# Rebuilding a nanobody interface on a Sel1 repeat protein

The target is a Sel1 repeat family protein from Vibrio rotiferianus.

Target sequence: MEIDDEQPMYCYQQSAKQGHAKAQNNLGNMHHTGKAVNKNDRKAIHLYEQSAPKGIFESQYNVGLLYFLGRGVAKDNLQAYVWIFVSRANGYHDNNRILEKFVKTLPMMN

Starting nanobody, numbered sequentially along the chain: QVQLQESGGGLVQAGGSLRLSCTASGRTALINVMGWFRQAPGKDREFVAAIALYGGTTDNAGSVKGRFTISRDNAKNTVYLQMNSLKPEDTAVYYCAAFVFARGGRLSAKPYWGQGTQVTVSS

Here is the predicted structure of the unmutated complex.
Amino acid sequence: MEIDDEQPMYCYQQSAKQGHAKAQNNLGNMHHTGKAVNKNDRKAIHLYEQSAPKGIFESQYNVGLLYFLGRGVAKDNLQAYVWIFVSRANGYHDNNRILEKFVKTLPMMN
Amino acid sequence: QVQLQESGGGLVQAGGSLRLSCTASGRTALINVMGWFRQAPGKDREFVAAIALYGGTTDNAGSVKGRFTISRDNAKNTVYLQMNSLKPEDTAVYYCAAFVFARGGRLSAKPYWGQGTQVTVSS
């Protein structure tokens, strides 16, 4: 079943409450981007952190991103690096463009 | 609830090699990543190398790439840092770190650290 940003928020919420990791990631994305809801990175990282330990490398990457940006949590470059490293170890592959750019900016953002 | 014990530090001549070991004990089942950091006098602690304990993916700081190799023996809960072609600028206290999931699935805000082991590289 494909879930997109045009479906009711209710469907994402129900699936995420049942512990479905992809739904938790997708609902986190909605809160992070402000699609269908007001932007709320505290809710976004909370949802990503429920999904990430279940092996969803997109959620692992997204947790790392929010720690890197200091959005929804205090900025923490060590947490950011570790989560991005874990995401890569679990198979995250963004055609080496976005991840490569992100890695090159980590030292400069310290 | 995780304890880390480092060993293998010492004095070595430039161009020489050392192997550091770090053994984890306690609640080790939740450790996902282990790594090495170092701190030279008057400097901030800096990243050296990391390894994912499942899958074996590694990462090294650019300054040690090609010279240092991180590896693991999961049966012994031990991570190794093989340090070759050592330079005086590698002189530092080397700290082992372990990154674990906290209760609720979140990585611990603070890693577990070992006590450190001194590596001194003479010219």
């Amino acid at each position: 079943m494909e879930i997109d940003d045009e479906q009711p928020m209710y469907c994402y919420q129900q699936s995420a409450k049942q512990g479905h990791a992809k739904a938790q990631n997708n609902l986190g994305n909605m809160h992070h981007t402000g699609k269908a809801v007001n932007k709320n990175d505290r809710k976004a990282i909370h949802l990503y952190e429920q999904s990430a330990p279940k092996g969803i490398f997109e959620s692992q990457y997204n947790v790392g991103l929010l720690y890197f940006l200091g959005r929804g949590v205090a900025k923490d470059n060590l947490q950011a690096y570790v989560w991005i490293f874990v995401s890569r170890a679990n198979g995250y592959h963004d055609n080496n463009r976005i991840l490569e750019k992100f890695v090159k900016t980590l030292p400069m953002m310290n | 609830q995780v304890q880390l014990q480092e060993s293998g530090g010492g004095l070595v001549q430039a161009g020489g090699s050392l192997r550091l070991s770090c053994t984890a004990s306690g609640r080790t089942a939740l450790i996902n990543v282990m790594g090495w950091f170092r701190q030279a006098p008057g400097k901030d602690r800096e990243f050296v190398a990391a390894i994912a304990l499942y899958g074996g993916t590694t990462d090294n700081a650019g300054s040690v790439k090609g010279r240092f190799t991180i590896s693991r023996d999961n049966a012994k809960n031990t991570v190794y840092l093989q340090m070759n072609s050592l330079k005086p600028e590698d002189t530092a206290v080397y700290y082992c770190a372990a990154f674990v999931f906290a209760r609720g699935g979140r990585l611990s805000a603070k890693p577990y650290w070992g006590q450190g082991t001194q590596v001194t590289v003479s010219s």

The structures and the changes in binding described here are all predicted; none has been measured.

## CDR2 and CDR3, from A52 to A109

The first round makes two replacements in the binder, A52M in CDR2 and F99M in CDR3. The starting nanobody, which is the baseline, has no placement on the target that the model can stand behind, so neither old residue can be assigned a contact. In terms of binding the target, A52M + F99M presumably makes the binder inferior to the baseline, which stays. The variant has no dependable placement either, so the contacts cannot say why, or which replacement matters.

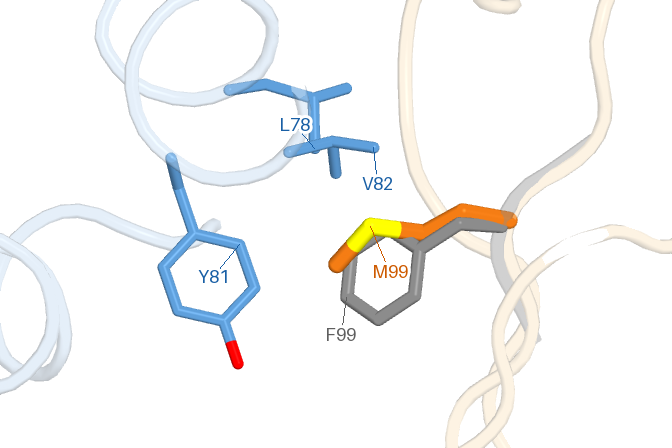
F99M in close-up, old side chain gray, new one orange and target residues L78, Y81 and V82 blue, with the old binder laid onto the new pose. Here and below, any dashes link polar atoms that lie close in one sampled model; the discussion ignores those that don't recur across predictions.

The next round pairs T58M in CDR2 with S108D in CDR3, trading a small polar side chain for a long greasy one and another for an acid. Neither old residue has a reliable contact. The interaction between the target and the T58M + S108D variant is predicted to be essentially unaffected, and the baseline is kept. The placement remains uncertain, so this says little about either site.

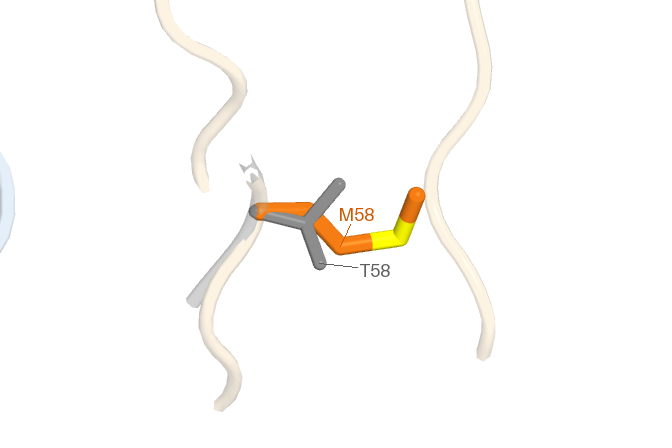
T58M in close-up, with the old binder laid onto the new pose and no target residue near enough to be drawn.

F101Y, in CDR3, adds a hydroxyl to an aromatic ring whose partners on the target are still unknown. Following F101Y, the modelled complex shows about the same binding, and the baseline does not change. There is still no trustworthy placement, though the replacement is mild: size and aromaticity are largely preserved.

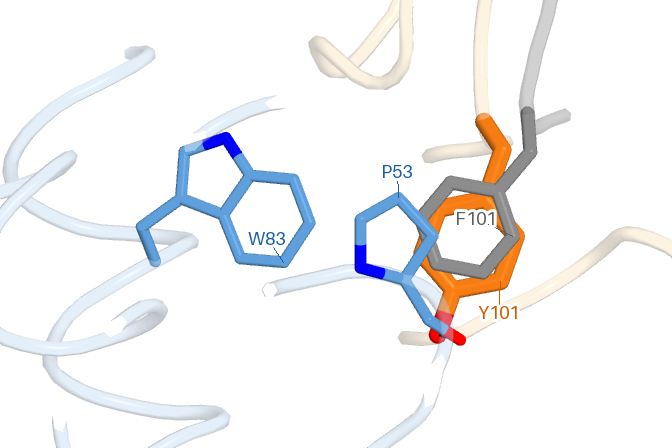
F101Y in close-up, with target residues P53 and W83.

R106L + A109S also falls in CDR3. The first replacement removes a positive charge, the second adds a small hydroxyl, and neither old residue has an assignable contact. Once R106L + A109S is in the sequence, affinity is expected to be much as before, so the baseline stands. Again the model settles on no clear arrangement that could explain the result.

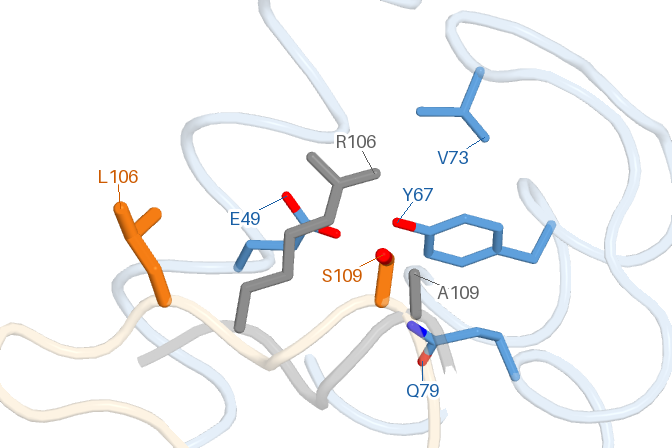
R106L and A109S in close-up, with target residues E49, Y67, V73 and Q79.

F101Y now returns, this time together with A109Y, which puts a large aromatic side chain where there was only a methyl group. The binder is altered by F101Y + A109Y, and its predicted grip on the target is thereby greatly tightened. The pair becomes the new baseline.

A well-defined interface now appears. Y101 lies against the target's P53 and W83. Y109 sits against V82, W83 and V86, while its backbone hydrogen-bonds to Q79. Two aromatic rings probably suit this largely nonpolar surface. F101Y alone changed little, so the gain needs A109Y, but whether A109Y would suffice by itself is untested.

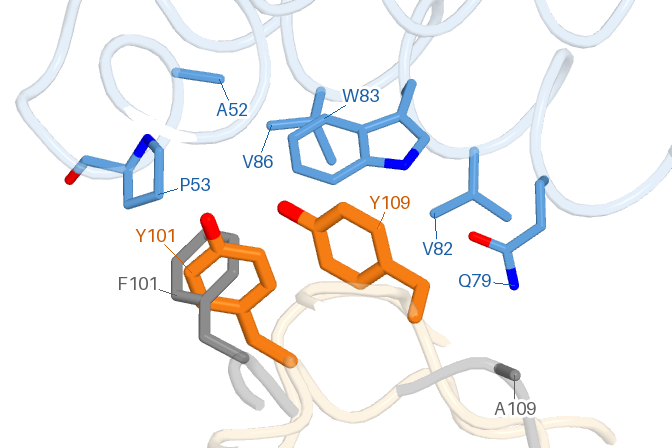
F101Y and A109Y in close-up, with target residues A52, P53, Q79, V82, W83 and V86.

## D59 in CDR2, S108 and F99 in CDR3

D59E keeps the negative charge and lengthens the side chain. In the baseline, D59 hydrogen-bonds to the target's Y81, touches F85 and forms a salt bridge with R88. Against the baseline, D59E is predicted to leave the binder a poorer binder, and it is not carried forward. E59 keeps F85 and the salt bridge and reaches L99, but the bond to Y81 is gone. The whole pose shifts, bringing L107 against W83. The likely problem is length, since the charge is the same.

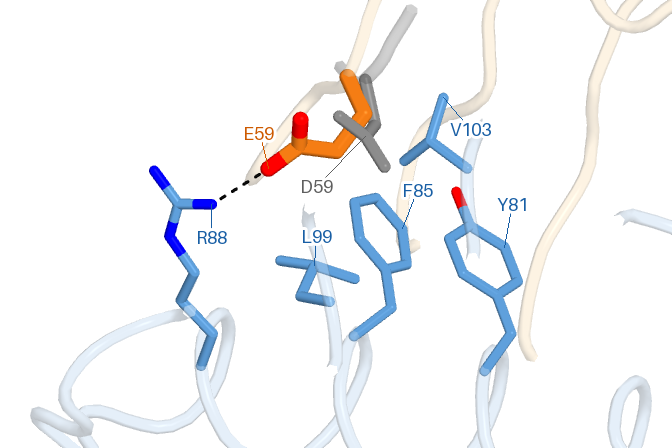
D59E in close-up, with target residues Y81, F85, R88, L99 and V103.

S108L replaces a small polar residue that only grazes Q79 and W83 with a larger, greasy one. In terms of binding the target, S108L presumably makes the binder superior to the baseline, and it is carried forward. L108 now rests on Q79. Nearby, L107 gains V63 and a backbone hydrogen bond to Y67, and the backbone of T58 bonds to R88. A salt bridge from R106 to E49 is lost, evidently at an affordable price. The extra nonpolar bulk probably helps settle this part of CDR3.

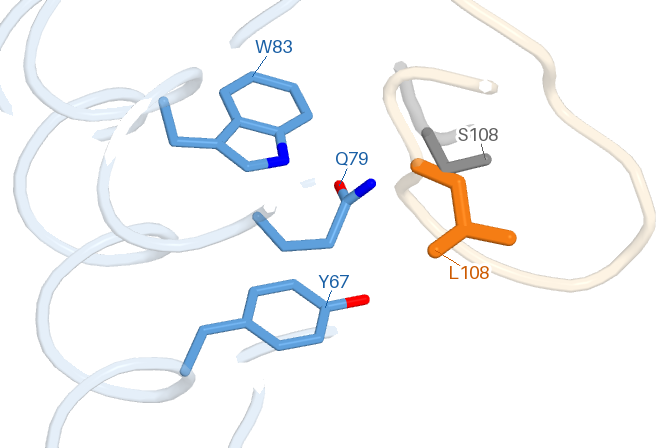
S108L in close-up, with target residues Y67, Q79 and W83.

F99D puts an acid in place of an aromatic ring that lies against the target's L78 and V82. The interaction between the target and the F99D variant is predicted to suffer badly, and the baseline stays. The model no longer finds a dependable placement. A charged side chain facing two aliphatic ones is the probable reason.

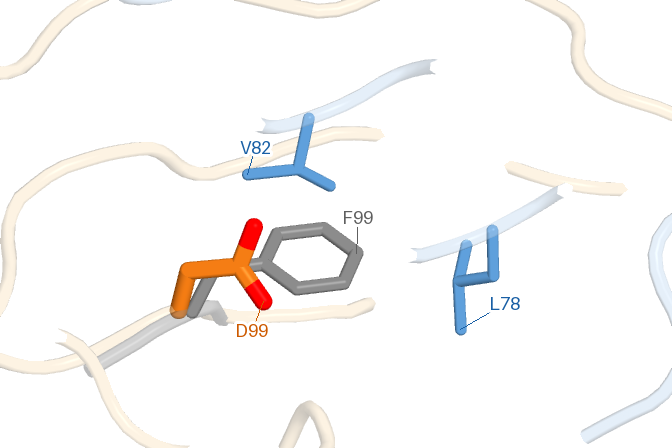
F99D in close-up, with the variant laid onto the earlier design's pose and target residues L78 and V82.

## V33 in CDR1, Y101 and Y109 in CDR3

V33L adds one carbon to a CDR1 side chain that touches the target's F85. Following V33L, the modelled complex shows severely impaired binding, and the replacement is dropped. L33 still meets F85, and R106 gains E49, but contacts disappear elsewhere: F47 with M108, A50 with Y81 and L107 with V63. The added bulk may crowd a snug spot and disturb its neighbours.

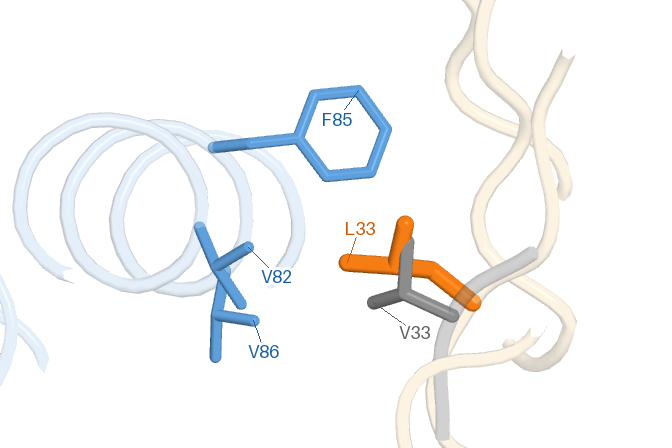
V33L in close-up, with target residues V82, F85 and V86.

Y101I exchanges the aromatic ring over P53 and W83 for a branched aliphatic chain. Once Y101I is in the sequence, affinity is expected to be far lower, so Y101 remains. I101 touches V82 and W83 but not P53, and the pose shifts. F37 leaves L78 and M108, and R45 loses its backbone-to-backbone hydrogen bond with M108. New contacts from R45, F47 and P111 to M108, L106 and M109 do not make up for this. Losing the aromatic ring is the likely cause.

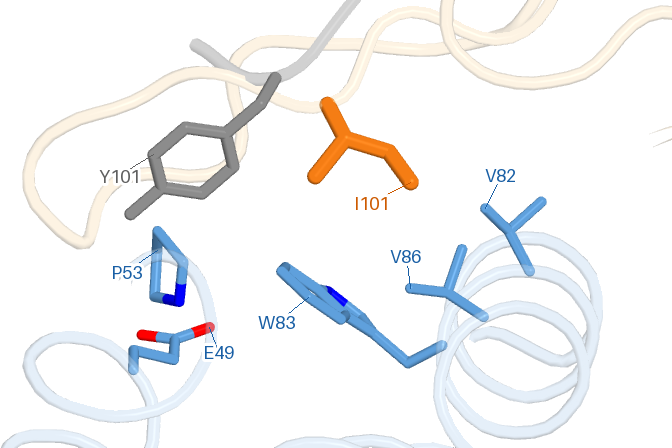
Y101I in close-up, with target residues E49, P53, V82, W83 and V86.

Y109S cuts the other tyrosine down to a small polar side chain. Y109 lies against V82, W83 and V86, with its backbone bonded to Q79. The binder is altered by Y109S, and its predicted grip on the target is thereby drastically loosened. The baseline is kept. No reliable placement survives, probably because serine is too small to cover that nonpolar patch.

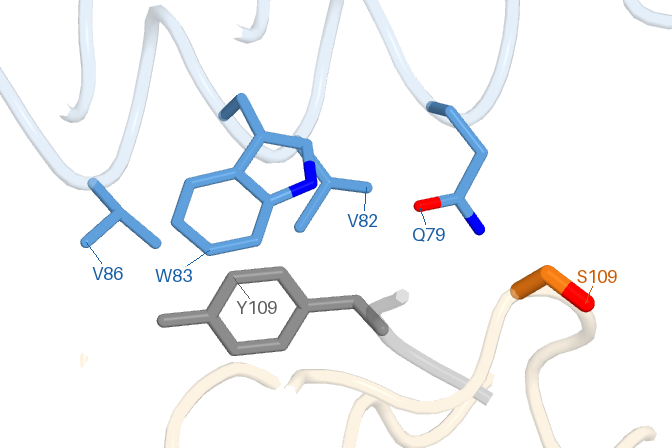
Y109S in close-up, with the variant laid onto the earlier design's pose and target residues Q79, V82, W83 and V86.

## D59 with L107, T57 with L108

D59T + L107I touches both loops. D59 bonds to Y81, contacts F85 and forms salt bridges with R88 and K104. L107 nestles among Y48, E49, V63 and W83, and its backbone bonds to Y67. Against the baseline, D59T + L107I is predicted to leave the binder a far poorer binder, and neither replacement is kept. The placement becomes unreliable. Threonine cannot supply the acid's charge, which probably hurts, but the share due to L107I cannot be separated.

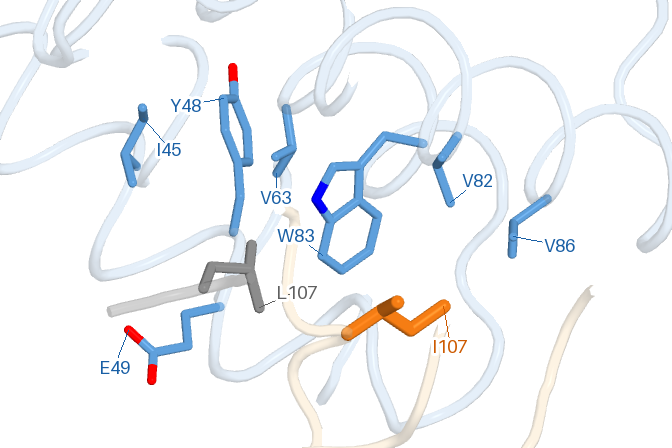
L107I in close-up, with the variant laid onto the earlier design's pose and target residues I45, Y48, E49, V63, V82, W83 and V86.

T57G + L108V trims both loops. T57 touches the target's F85 and A89; L108 rests on Q79. In terms of binding the target, T57G + L108V presumably makes the binder far inferior to the baseline, which stays. V108 still meets Q79, but G57 has only a marginal contact with F85. The pose shifts, and hydrogen bonds from R45 to M108, T58 to R88 and D59 to Y81 vanish, while D59 gains L99 and L107 gains P53. Lost side-chain bulk is a plausible cause, though the two replacements cannot be told apart.

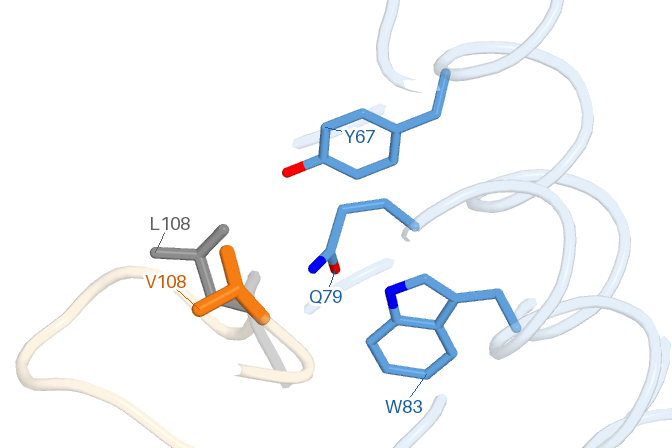
L108V in close-up, with target residues Y67, Q79 and W83.

T57I tests the same CDR2 position alone, with a larger, wholly nonpolar side chain in place of the one touching F85 and A89. The interaction between the target and the T57I variant is predicted to suffer greatly, and T57 is retained. I57 keeps both contacts, so the damage shows elsewhere: F47 loses M108, and L107 loses V63 and its backbone bond to Y67. The extra bulk may push the binder slightly out of place.

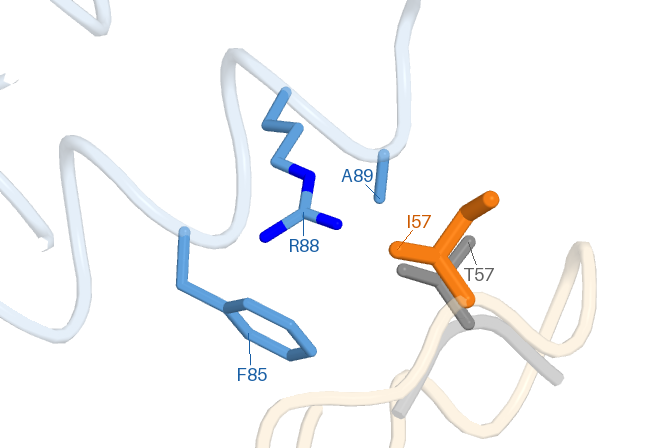
T57I in close-up, with target residues F85, R88 and A89.

## The CDR2 loop from I51 to T57, and the CDR3 tyrosines

G55S adds a small hydroxyl-bearing side chain at a CDR2 position with no lasting contact to the target. Following G55S, the modelled complex shows improved binding, and S55 joins the baseline. The contacts do not explain this: S55 only brushes A89, and A50 even loses Y81. Serine is less flexible than glycine, which may steady the loop.

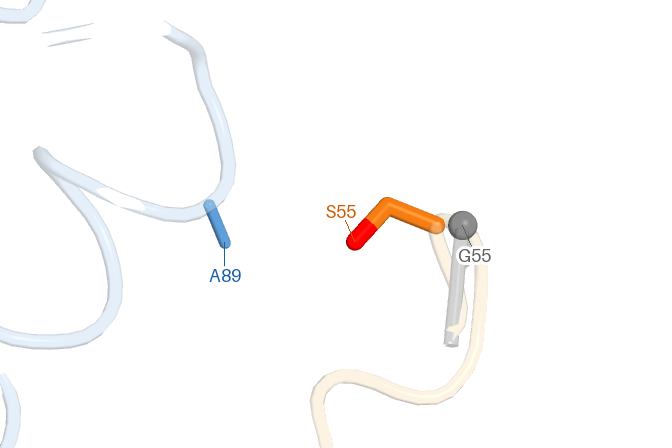
G55S in close-up, with target residue A89.

I51V removes one carbon from a CDR2 side chain that makes only slight contact with F85. Once I51V is in the sequence, affinity is expected to be about the same, and the baseline keeps I51. V51 has the same slight contact, as might be expected from so small a change at the margin.

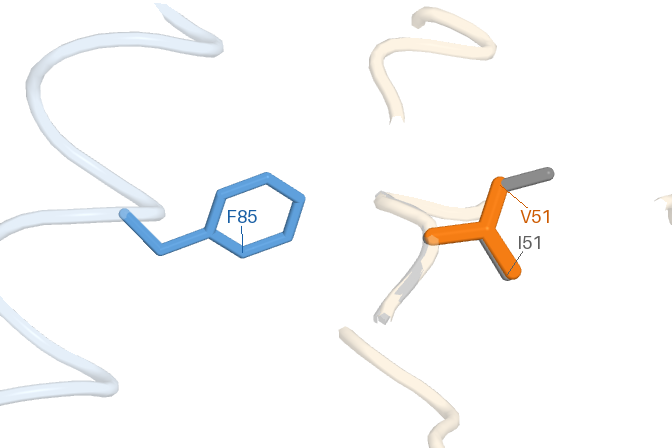
I51V in close-up, with target residue F85.

T57R places a long, positively charged side chain where T57 touches F85 and A89. The binder is altered by T57R, and its predicted grip on the target is thereby severely loosened. T57 stays. R57 still meets A89 but comes close to the target's R88, a like charge. D59 loses its salt bridge with R88 and T58 its backbone bond there, although A50 regains Y81. Repulsion between the two arginines is the probable reason.

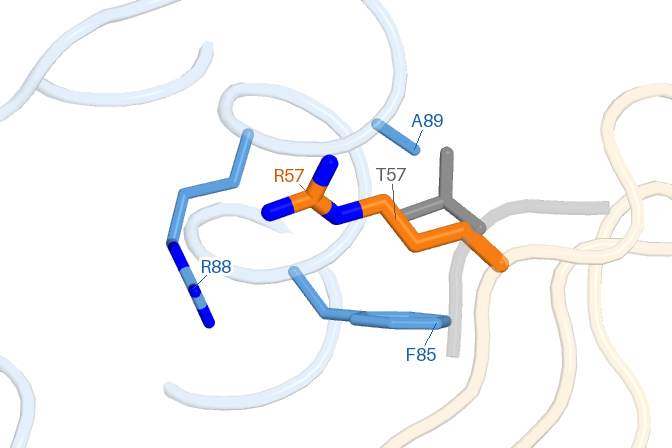
T57R in close-up, with target residues F85, R88 and A89.

Y101R + Y109A removes both CDR3 tyrosines, and with them the side-chain contacts to P53 and W83 from one and to V82, W83 and V86 from the other. Against the baseline, Y101R + Y109A is predicted to leave the binder a far poorer binder, and the baseline stands. No dependable placement remains. Losing both rings fits this result, but how much each contributes is not resolved.

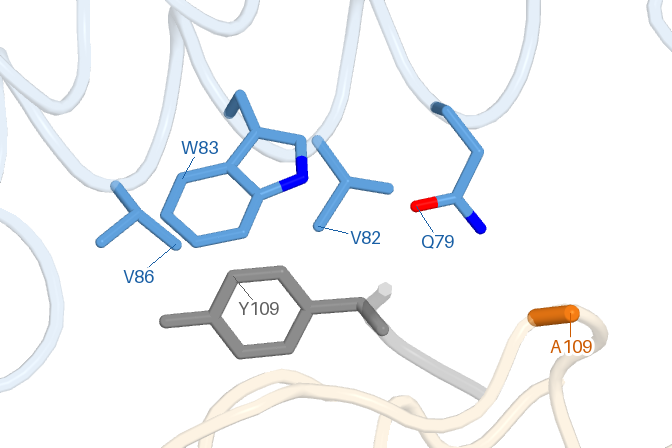
Y109A in close-up, with the variant laid onto the earlier design's pose and target residues Q79, V82, W83 and V86.

## The final design

The best design carries F101Y, A109Y, S108L and G55S, and is predicted to bind far better than the starting nanobody.

Final nanobody: QVQLQESGGGLVQAGGSLRLSCTASGRTALINVMGWFRQAPGKDREFVAAIALYSGTTDNAGSVKGRFTISRDNAKNTVYLQMNSLKPEDTAVYYCAAFVYARGGRLLYKPYWGQGTQVTVSS

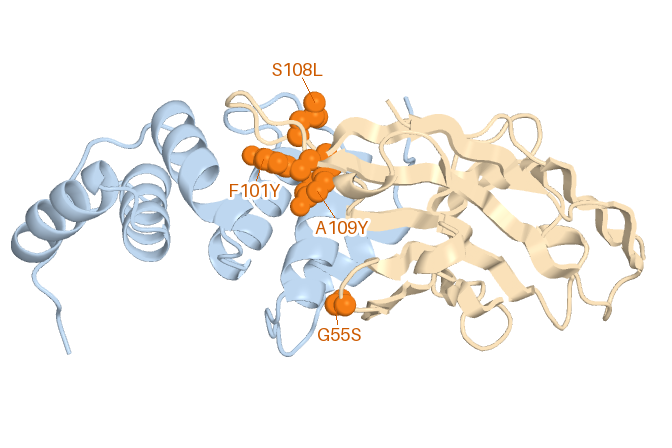
The whole final complex, target pale blue and binder pale orange, with the side chains that differ from the start as orange spheres.

## What this target wants from a binder

The predictions favor a nonpolar, aromatic CDR3 set against the target's helices. Position 109 wants a large aromatic side chain for V82, W83 and V86; serine alone is far too little. Position 101 wants an aromatic ring over P53 and W83, and isoleucine is a poor substitute. Position 99 favors phenylalanine against L78 and V82, and an acid there is to be avoided. Leucine at 108 is favored over serine. L107 is well buried in the model, but it was only varied alongside D59, so its own needs remain open.

In CDR2, position 59 wants a short acid, placed to meet Y81 and the basic R88 and K104. Glutamate is predicted to be worse, and threonine did badly in company with L107I. Position 57 favors threonine: isoleucine and arginine both cost a great deal, and positive charge near R88 is best avoided. Serine at 55 helps for reasons the contacts leave unclear, while 51 tolerates valine. In CDR1, position 33 favors valine over the bulkier leucine.

The framework contributes too, with F37, R45 and F47 all meeting M108 near the target's C-terminus. Several costly replacements disturbed these contacts, so a side chain that fits its own spot can still be predicted to fail if it shifts the rest of the binder.